Researcher: The target is a four-helix bundle protein from Clostridium, and the sequence may be one domain of it: MSKSILIEKSYQFSLDIVSLYYNMINNNEYTISKQILKSGTSIGANVREANFAESKADFIHKIKIAQKECSETIYWLDIIKDSNRMDYEVKKLHIDSLIIMKILCNTIKSIKLNKNSLP
The starting binder is a minibinder of 86 residues: SPEILQELVRTLFRILNKLDNGEATEEDMREFKDALAGFLRLAFGDDDDDDDDDDDGADEALDELARTVADDPEARQYFRRLLRAQ

Predicted starting complex, target first:
């Protein structure tokens, strides 16, 4: 359930981010939309790259990059949620980003405890 | 363990109902966070044979998720849908 679910969840999250992006550009928001598209889709990209890691350290490095991108994505979702000039439905994305962050943290913890070999 | 996962799901629903009614206590929220951590490990994370309790009670993502669900009825509605898929 671990790596396969992370790949699936982060990919679906990327698709949901793309949908938000198009909603935002259709409403003439071109700045934050670009930032969240980049960071939000990079989560799944780095998770997928980790599947090809050649060492435990390389795998952890890729997952940590995904964590950084996830943290930035949460920041942009918070900005959108808290802004009085942007009215986009981001509650699902916000919850999903927090779940993905926890999965990423659990993945690193599991690798450091030597519970999983490299994928 | 399907049985442990379903017990966690039942606990989460019980406390979500208390949140909807404005009746959740501080103890309920601690129980919610513990159940949430277990649920995320079993449904989306590690193997269920891990004896290592999550001793990171200050896990920032978990805390924010619990707070988000506690504070926002729409977040609770979405979270209920996630639970039902189990």
């Amino acid at each position: 359930m671990s790596k396969s679910i992370l790949i699936e969840k982060s990919y679906q999250f990327s698709l949901d981010i793309v949908s938000l992006y198009y909603n935002m550009i259709n409403n003439n928001e071109y700045t934050i939309s670009k930032q969240i598209l980049k960071s939000g889709t990079s989560i799944g990209a780095n998770v997928r790259e980790a599947n090809f890691a050649e060492s435990k350290a390389d795998f952890i490095h890729k997952i940590k990059i995904a964590q950084k991108e996830c943290s930035e994505t949460i920041y942009w979702l918070d900005i959108i949620k808290d802004s009085n000039r942007m009215d986009y439905e981001v509650k699902k994305l916000h919850i999903d980003s927090l779940i993905i962050m926890k999965i990423l943290c659990n993945t690193i913890k599991s690798i450091k405890l030597n519970k999983n070999s490299l994928p | 363990s399907p049985e442990i996962l379903q017990e966690l799901v039942r606990t989460l629903f019980r406390i979500l109902n208390k949140l909807d009614n404005g009746e959740a206590t501080e103890e309920d929220m601690r129980e919610f966070k513990d159940a949430l951590a277990g649920f995320l490990r079993l449904a989306f994370g590690d193997d269920d044979d891990d004896d290592d309790d999550d001793d990171d009670g200050a896990d920032e993502a978990l805390d924010e998720l619990a707070r988000t669900v506690a504070d926002d009825p729409e977040a609770r509605q979405y979270f209920r849908r996630l639970l039902r898929a189990q």
Where does it sit?

Modeller: Mostly on one long target helix. Target Ile95, Leu98, Ile99 and Ile103 offer a greasy strip, with Lys91, Lys92, Lys102 and Lys109 around it. The binder answers with helix 2, helix 3, the start of helix 4 and the loops between. Its Leu40, Phe44 and Leu65 meet the strip, Asp59 and Asp72 pair with target Lys102 and Lys91, and Tyr78 hydrogen-bonds to target Asp96. Structures and verdicts alike come from computation; no binding has been measured.

Researcher: Take Phe44Tyr first. Phe44, on helix 2, packs against target Ile5, Lys9, Ile99 and Ile103. What does the edit do?

Modeller: This candidate is expected to be a stronger binder than the starting design, so it becomes the working design. Tyr44 touches the same four target residues, so the contacts don't explain the gain.

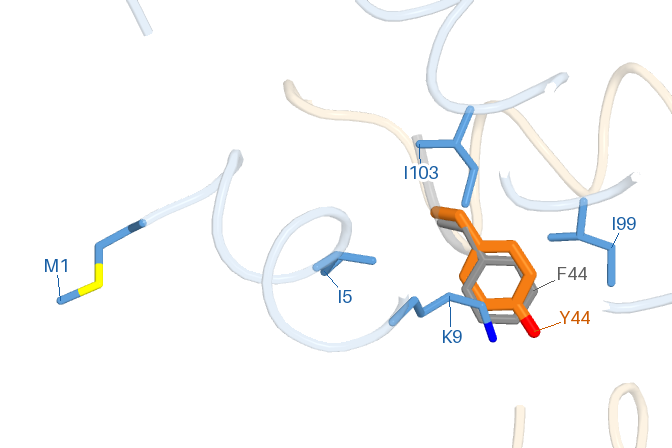
Phe44Tyr, with the old side chain gray, the new one orange and target Met1, Ile5, Lys9, Ile99 and Ile103 blue. Dashes in these pictures mark polar contacts in a single prediction; the description keeps to bonds found in a majority of the models.

Researcher: Next is Leu65Ile on helix 3, where leucine rests on target Ile95 and Leu98.

Modeller: The prediction is a weaker binder, and the working design stays as it was. Ile65 leaves target Ile95 and meets Ile99 instead, while binder Asp46 gains a hydrogen bond to Ser110. The branched side chain probably fills this spot differently, despite being just as greasy.

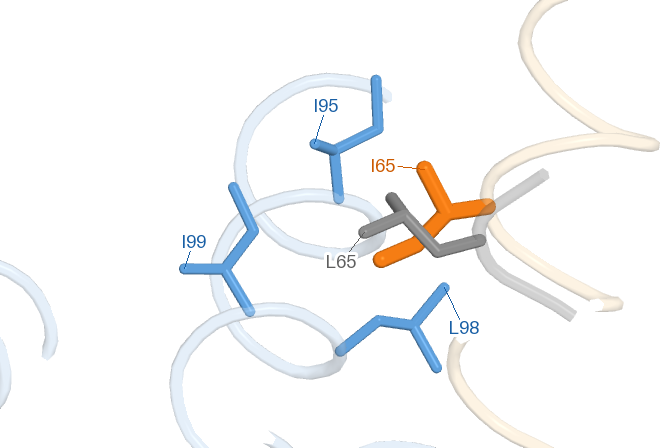
Leu65Ile beside target Ile95, Leu98 and Ile99.

Researcher: And Asp47Thr? Asp47 lies in the loop after helix 2 and has no lasting contact with the target.

Modeller: It is expected to bind about as strongly as the working design, which is kept. Thr47 finds no steady partner either, which fits an edit that hardly matters here.

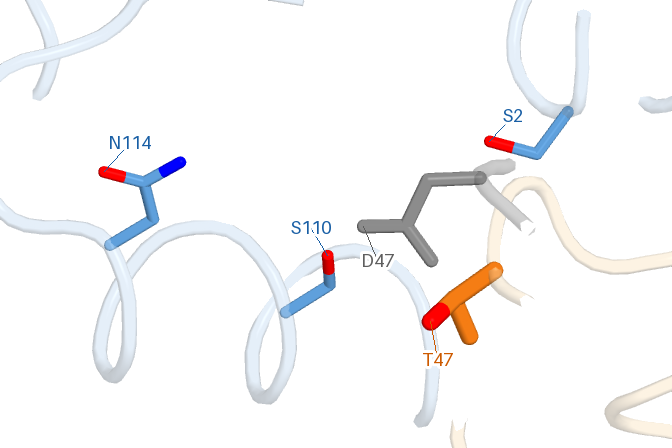
Asp47Thr, with target Ser2, Ser110 and Asn114.

Researcher: Back to position 44 with Tyr44Leu. The tyrosine touches target Ile5, Lys9, Ile99 and Ile103.

Modeller: A stronger binder again, by prediction, and this candidate becomes the working design. Leu44 keeps only target Ile99, but the binder shifts its pose. Asp46 now pairs with target Lys102, packs against Ile103 and hydrogen-bonds to Asn106, while Asp59 loses its Lys102 contacts. The smaller side chain may allow this new seating, with the charge pairing moved into the loop.

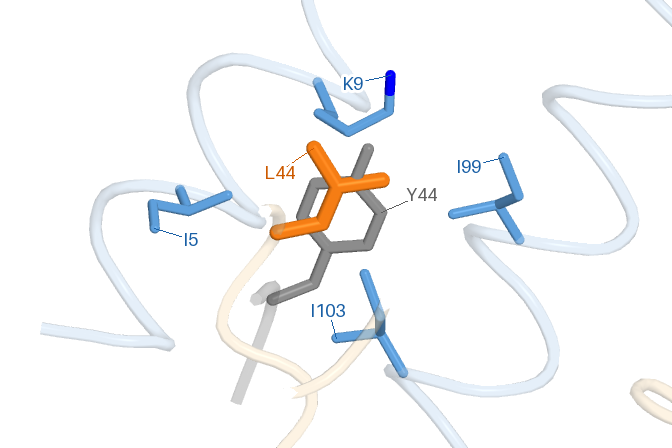
Tyr44Leu, with target Ile5, Lys9, Ile99 and Ile103.

Researcher: Consider Tyr78His, on helix 4. The tyrosine packs against target Lys92, Ile95 and Asp96, and hydrogen-bonds to Asp96.

Modeller: This candidate is expected to be a far weaker binder, so the working design is unchanged. His78 keeps the hydrogen bond but no longer packs on Asp96. Elsewhere, Asp46 loses target Lys102 and Ile103, although Glu74 gains a salt bridge with Lys91. Histidine's smaller ring probably covers less of the target.

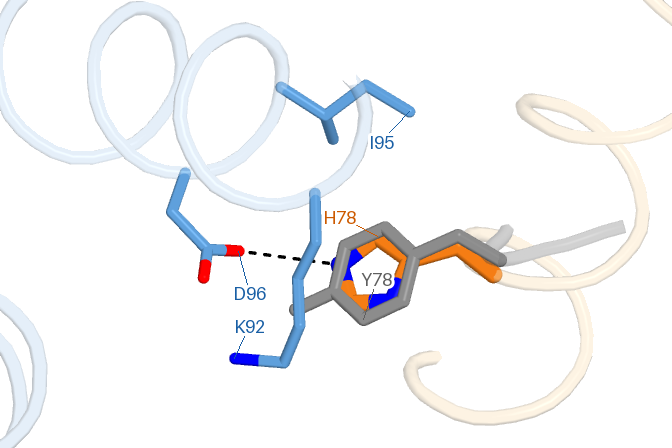
Tyr78His, with target Lys92, Ile95 and Asp96.

Researcher: What about Leu40Ser? Leu40, on helix 2, packs on target Ile99 and Lys102.

Modeller: Far weaker, according to the prediction; the working design stands. Ser40 touches Lys102 but not Ile99, the pose shifts, and Asp46 drops its Lys102 salt bridge. A small polar side chain is likely a poor match for a greasy isoleucine.

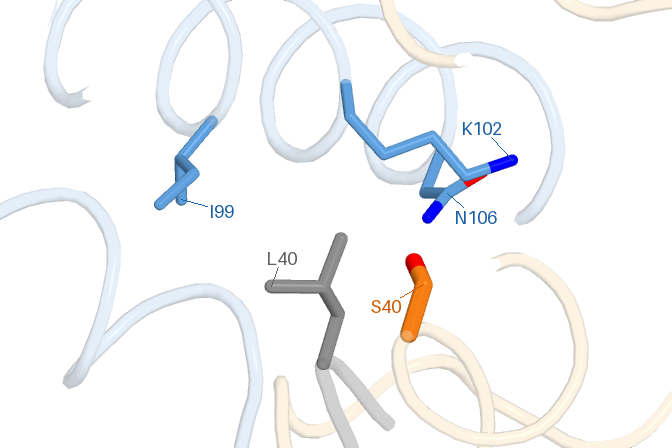
Leu40Ser, with target Ile99, Lys102 and Asn106.

Researcher: Gly57Asn, then, at the start of helix 3. Gly57 only grazes target Cys105.

Modeller: The candidate is predicted to be a much weaker binder and is not carried forward. Asn57 makes no lasting contact, and Asp46 loses its hold on target Lys102 and Ile103. Perhaps there is little room for any side chain here, though the contacts don't show that directly.

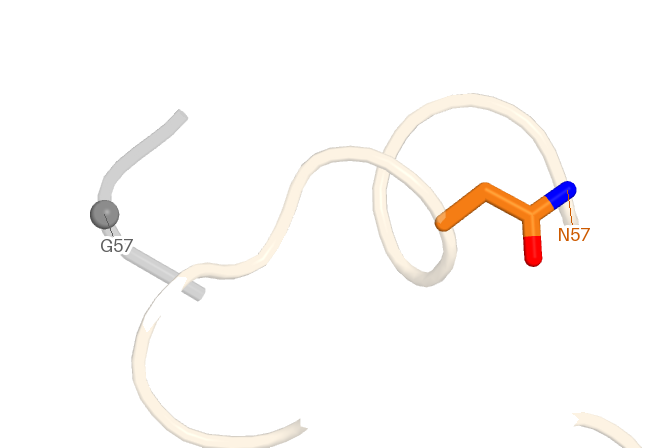
Gly57Asn, with the old binder laid onto the new pose and no target residue close enough to be drawn.

Researcher: Asp48Tyr is another loop edit. Asp48 forms a salt bridge with target Lys102 and packs on Asn106.

Modeller: Expect a far weaker binder; the working design remains. Tyr48 packs on target Lys109 instead, and neighbouring Asp46 loses Lys102, Ile103 and its hydrogen bond to Asn106. Tyrosine carries no negative charge to pair with Lys102, which likely costs more than the new packing returns.

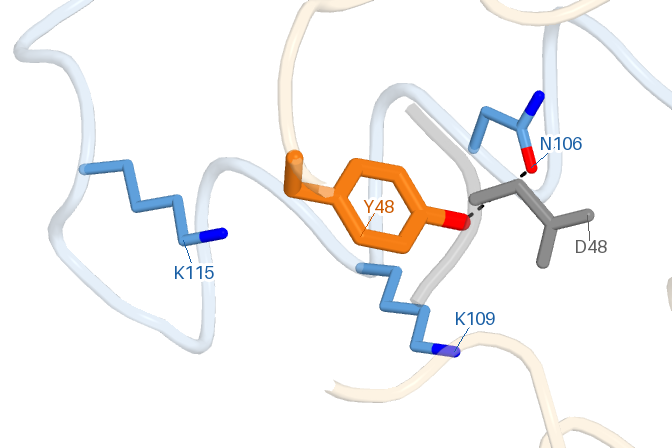
Asp48Tyr, with the old binder laid onto the new pose and target Asn106, Lys109 and Lys115.

Researcher: Tyr78Phe keeps the ring but removes the hydroxyl. Tyr78 still packs on target Lys92, Ile95 and Asp96, with its hydrogen bond to Asp96.

Modeller: It too is expected to be a far weaker binder than the working design, which stays. The model gives no trustworthy placement, so there are no new contacts to read. One likely factor is that phenylalanine's side chain cannot hydrogen-bond to Asp96.

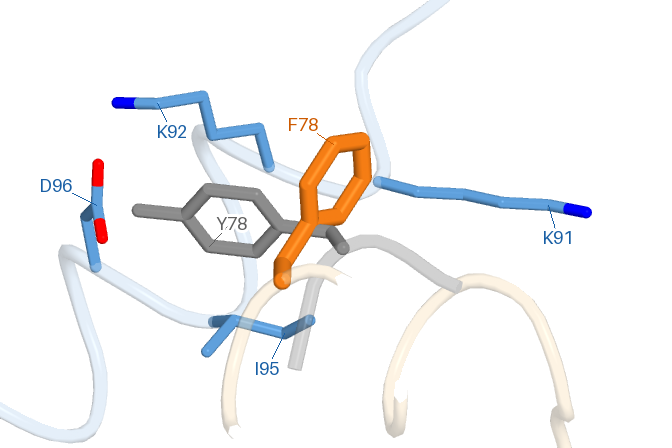
Tyr78Phe, with target Lys91, Lys92, Ile95 and Asp96.

Researcher: On helix 3, Thr68Val. The threonine packs on target His94 and Ile95.

Modeller: No real change in strength is expected, and the working design is kept. Val68 holds Ile95 and lets go of His94. The two side chains are close in size, which may be why the swap is tolerated.

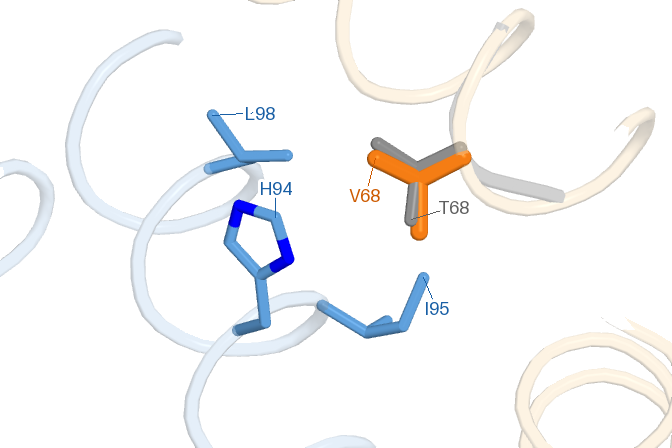
Thr68Val, with target His94, Ile95 and Leu98.

Researcher: Glu74Tyr, on helix 4? Glu74 sits near target Glu89, a like charge.

Modeller: About equal to the working design in expected strength, so nothing is carried forward. Tyr74 escapes the like charge and packs on target Lys91, but Asp52 loses its salt bridge with Lys109. The gain and the loss may cancel.

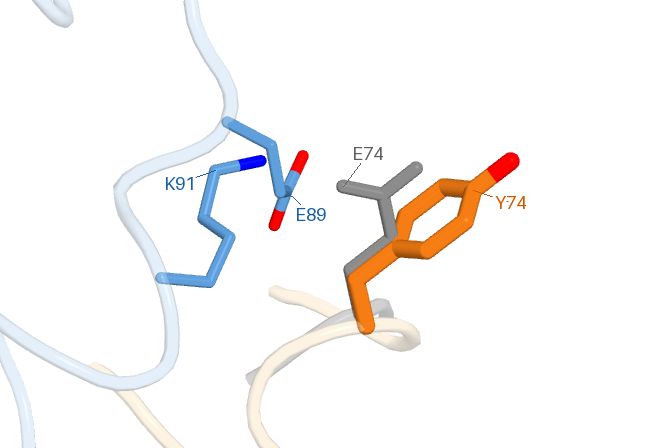
Glu74Tyr, with target Glu89 and Lys91.

Researcher: Now two edits together, Asp47Pro and Leu65Ile. In the current pose Asp47 packs on and hydrogen-bonds to target Ser110, and Leu65 packs on Ile95, Leu98 and Ile99.

Modeller: The pair is expected to be a stronger binder and becomes the working design. Pro47 packs on target Asn106, Ile65 keeps Leu98 and Ile99, and Thr68 loses His94. Proline is rigid and may steady the loop, but the edits arrive together, so neither can take the credit. Leu65Ile alone looked weaker earlier, though with Tyr44 in place.

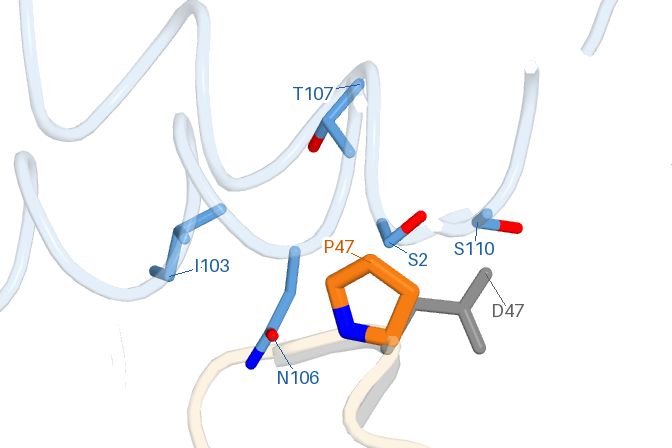
Asp47Pro, with target Ser2, Ile103, Asn106, Thr107 and Ser110.

Researcher: Position 68 again, with Thr68Trp. Thr68 now packs on target Ile95 alone.

Modeller: A far weaker binder is expected, and the working design holds. The model cannot settle on a placement, so the contacts are silent. Tryptophan is much larger than threonine or valine and may simply not fit.

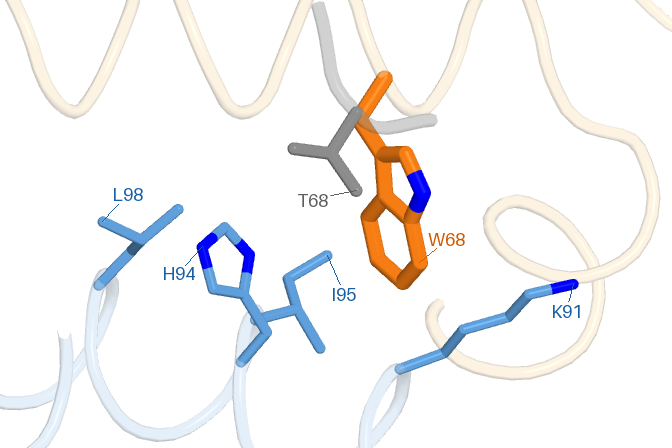
Thr68Trp, with target Lys91, His94, Ile95 and Leu98.

Researcher: Does Leu44Tyr, which restores the tyrosine, behave differently with Pro47 and Ile65 present? Leu44 packs on target Ile99.

Modeller: The candidate is predicted to bind far more weakly than the working design, which stays. Tyr44 regains target Ile5, Lys9 and Ile103, yet the pose shifts and both Asp46 and Asp48 lose their salt bridges with Lys102; Asp59 picks one up. The bulkier ring probably disfavors the seating that serves the loop.

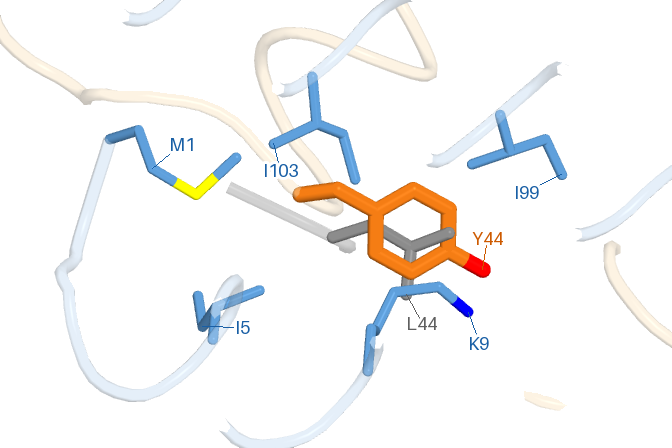
Leu44Tyr, with target Met1, Ile5, Lys9, Ile99 and Ile103.

Researcher: Asp46Gly tests that loop directly. Asp46 pairs with target Lys102, packs on Ile103 and Asn106, and hydrogen-bonds to Asn106.

Modeller: Much weaker, by prediction, with the working design unchanged. Gly46 only brushes Asn106, and Asp48 loses its contacts with Lys102 and Asn106. Glycine has no side chain to offer the lysine a charge.

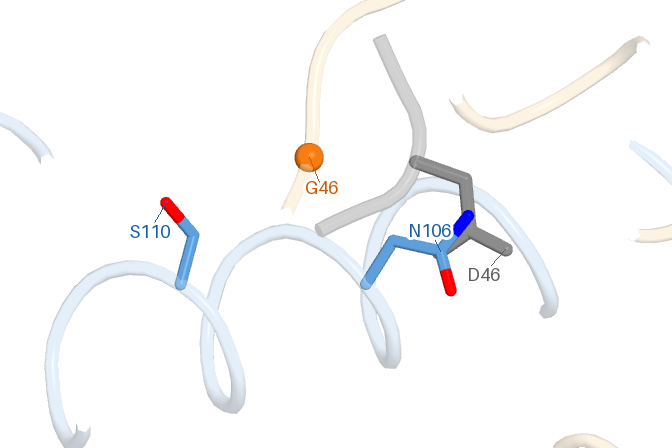
Asp46Gly, with the old binder laid onto the new pose and target Asn106 and Ser110.

Researcher: Tyr78His returns, now alongside Pro47 and Ile65. Tyr78 has the same contacts as before: target Lys92, Ile95 and Asp96.

Modeller: Again it is expected to be a far weaker binder, and the working design stays. This time His78 keeps only Lys92, losing the hydrogen bond to Asp96 as well, and Asp48 lets go of Lys102 and Asn106. The smaller ring again seems a poor substitute.

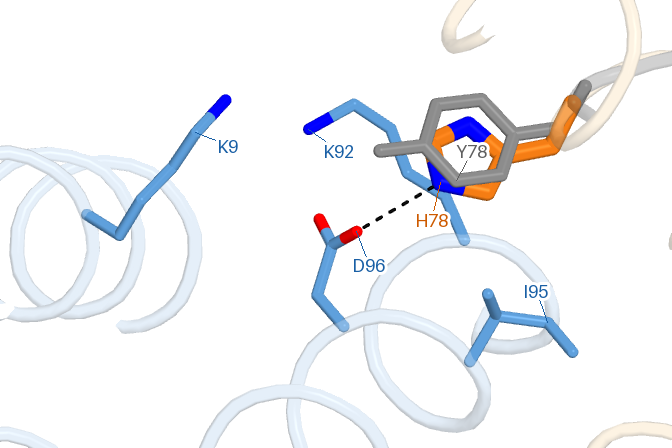
Tyr78His, with target Lys9, Lys92, Ile95 and Asp96.

Researcher: Another pair: Asp46Gln with Ala58Met. Asp46 holds target Lys102, Ile103 and Asn106, while Ala58, on helix 3, packs on Lys102.

Modeller: The pair is expected to bind far more weakly and is left behind. Gln46 makes only fleeting contact with Asn106 and Thr107, Met58 moves to Cys105, and the pose shifts. Asp48 loses Lys102 too. Glutamine is neutral, so the lost charge probably hurts, but the share due to Met58 is unknown.

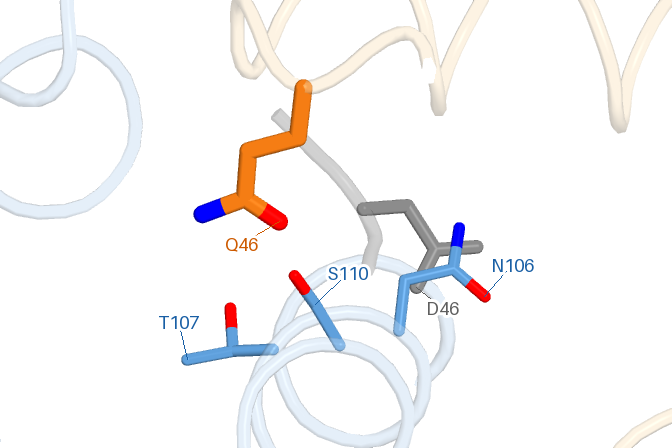
Asp46Gln, with the old binder laid onto the new pose and target Asn106, Thr107 and Ser110.

Researcher: Then Leu40Val with Glu64Gln. Leu40 packs on target Ile99 and Lys102; Glu64, on helix 3, packs on Leu98.

Modeller: A far weaker binder is the prediction, and the working design remains. Gln64 still packs on Leu98, whereas Val40 has only light contact with Ile99, Lys102 and Ile103. Valine is shorter than leucine and may not reach as well, though the pair doesn't separate the two effects.

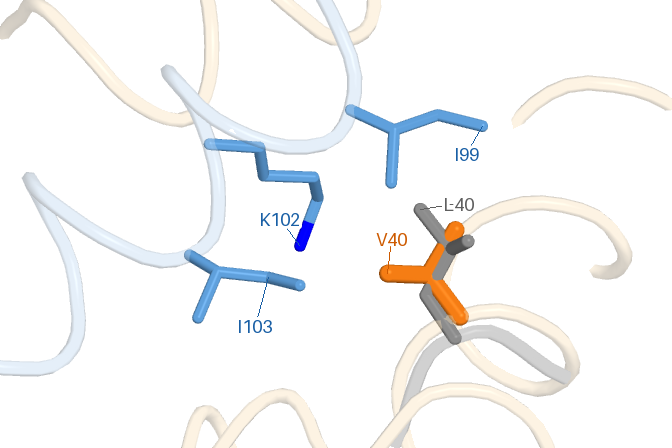
Leu40Val, with target Ile99, Lys102 and Ile103.

Researcher: And Asp48Pro with Tyr78His? Asp48 pairs with target Lys102 and packs on Asn106; Tyr78 packs on Lys92, Ile95 and Asp96 and hydrogen-bonds to Asp96.

Modeller: This candidate is also expected to be a far weaker binder, so the working design is kept. Pro48 barely meets Asn106. Asp49 takes over a salt bridge with Lys102, and His78 keeps its hydrogen bond, but Leu44 loses Ile99. Tyr78His alone already looks far weaker, so the cost of Pro48 can't be singled out.

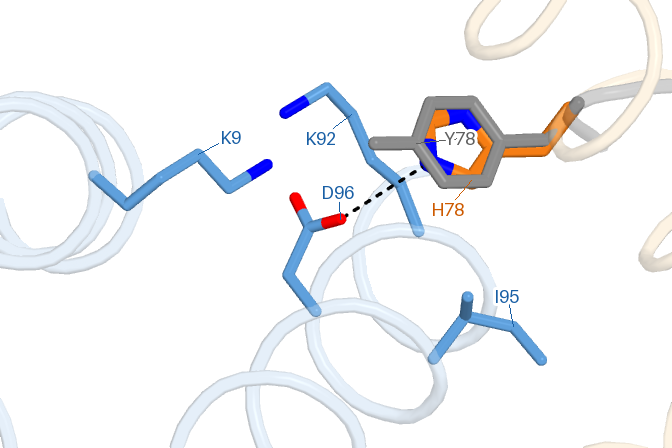
Tyr78His, with target Lys9, Lys92, Ile95 and Asp96.

Researcher: Which design is best overall, then?

Modeller: The working design, which differs from the start by Phe44Leu, Asp47Pro and Leu65Ile. It is expected to be a far stronger binder than the starting design. Its sequence: SPEILQELVRTLFRILNKLDNGEATEEDMREFKDALAGFLRLALGDPDDDDDDDDDGADEALDEIARTVADDPEARQYFRRLLRAQ

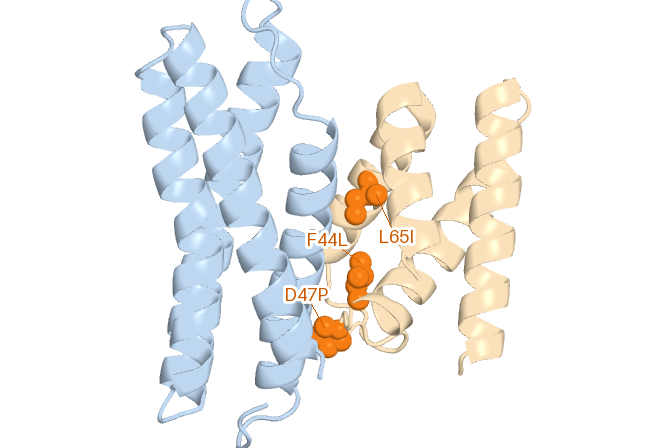
The whole final complex, target pale blue and binder pale orange, with the side chains that differ from the start as orange spheres.

Researcher: What does this target want from a binder?

Modeller: The predictions favor greasy side chains of the right size against the strip. Leucine suits position 40, where serine looks far weaker and valine does too, though valine came with a second edit. Leucine also suits 44, ahead of tyrosine in both backgrounds.

The loop should bring negative charge to target Lys102. Asp46 and Asp48 do this, and replacing either alone with an uncharged residue is predicted to cost a lot. Asp52 and Asp55 pair with Lys109, and Asp72 with Lys91, but edits there are untested.

Position 78 wants tyrosine, with both its ring and its hydroxyl; histidine and phenylalanine each fall far short. Gly57 is best left alone, judging by the one edit tried. Position 68 accepts threonine or valine but not tryptophan, and 74 tolerates glutamate or tyrosine.

Pro47 and Ile65 are favored as a pair, with their separate shares unresolved. What to avoid, then, is bulk at 44 and 68, lost charge at 46 and 48, and any trimming of Tyr78.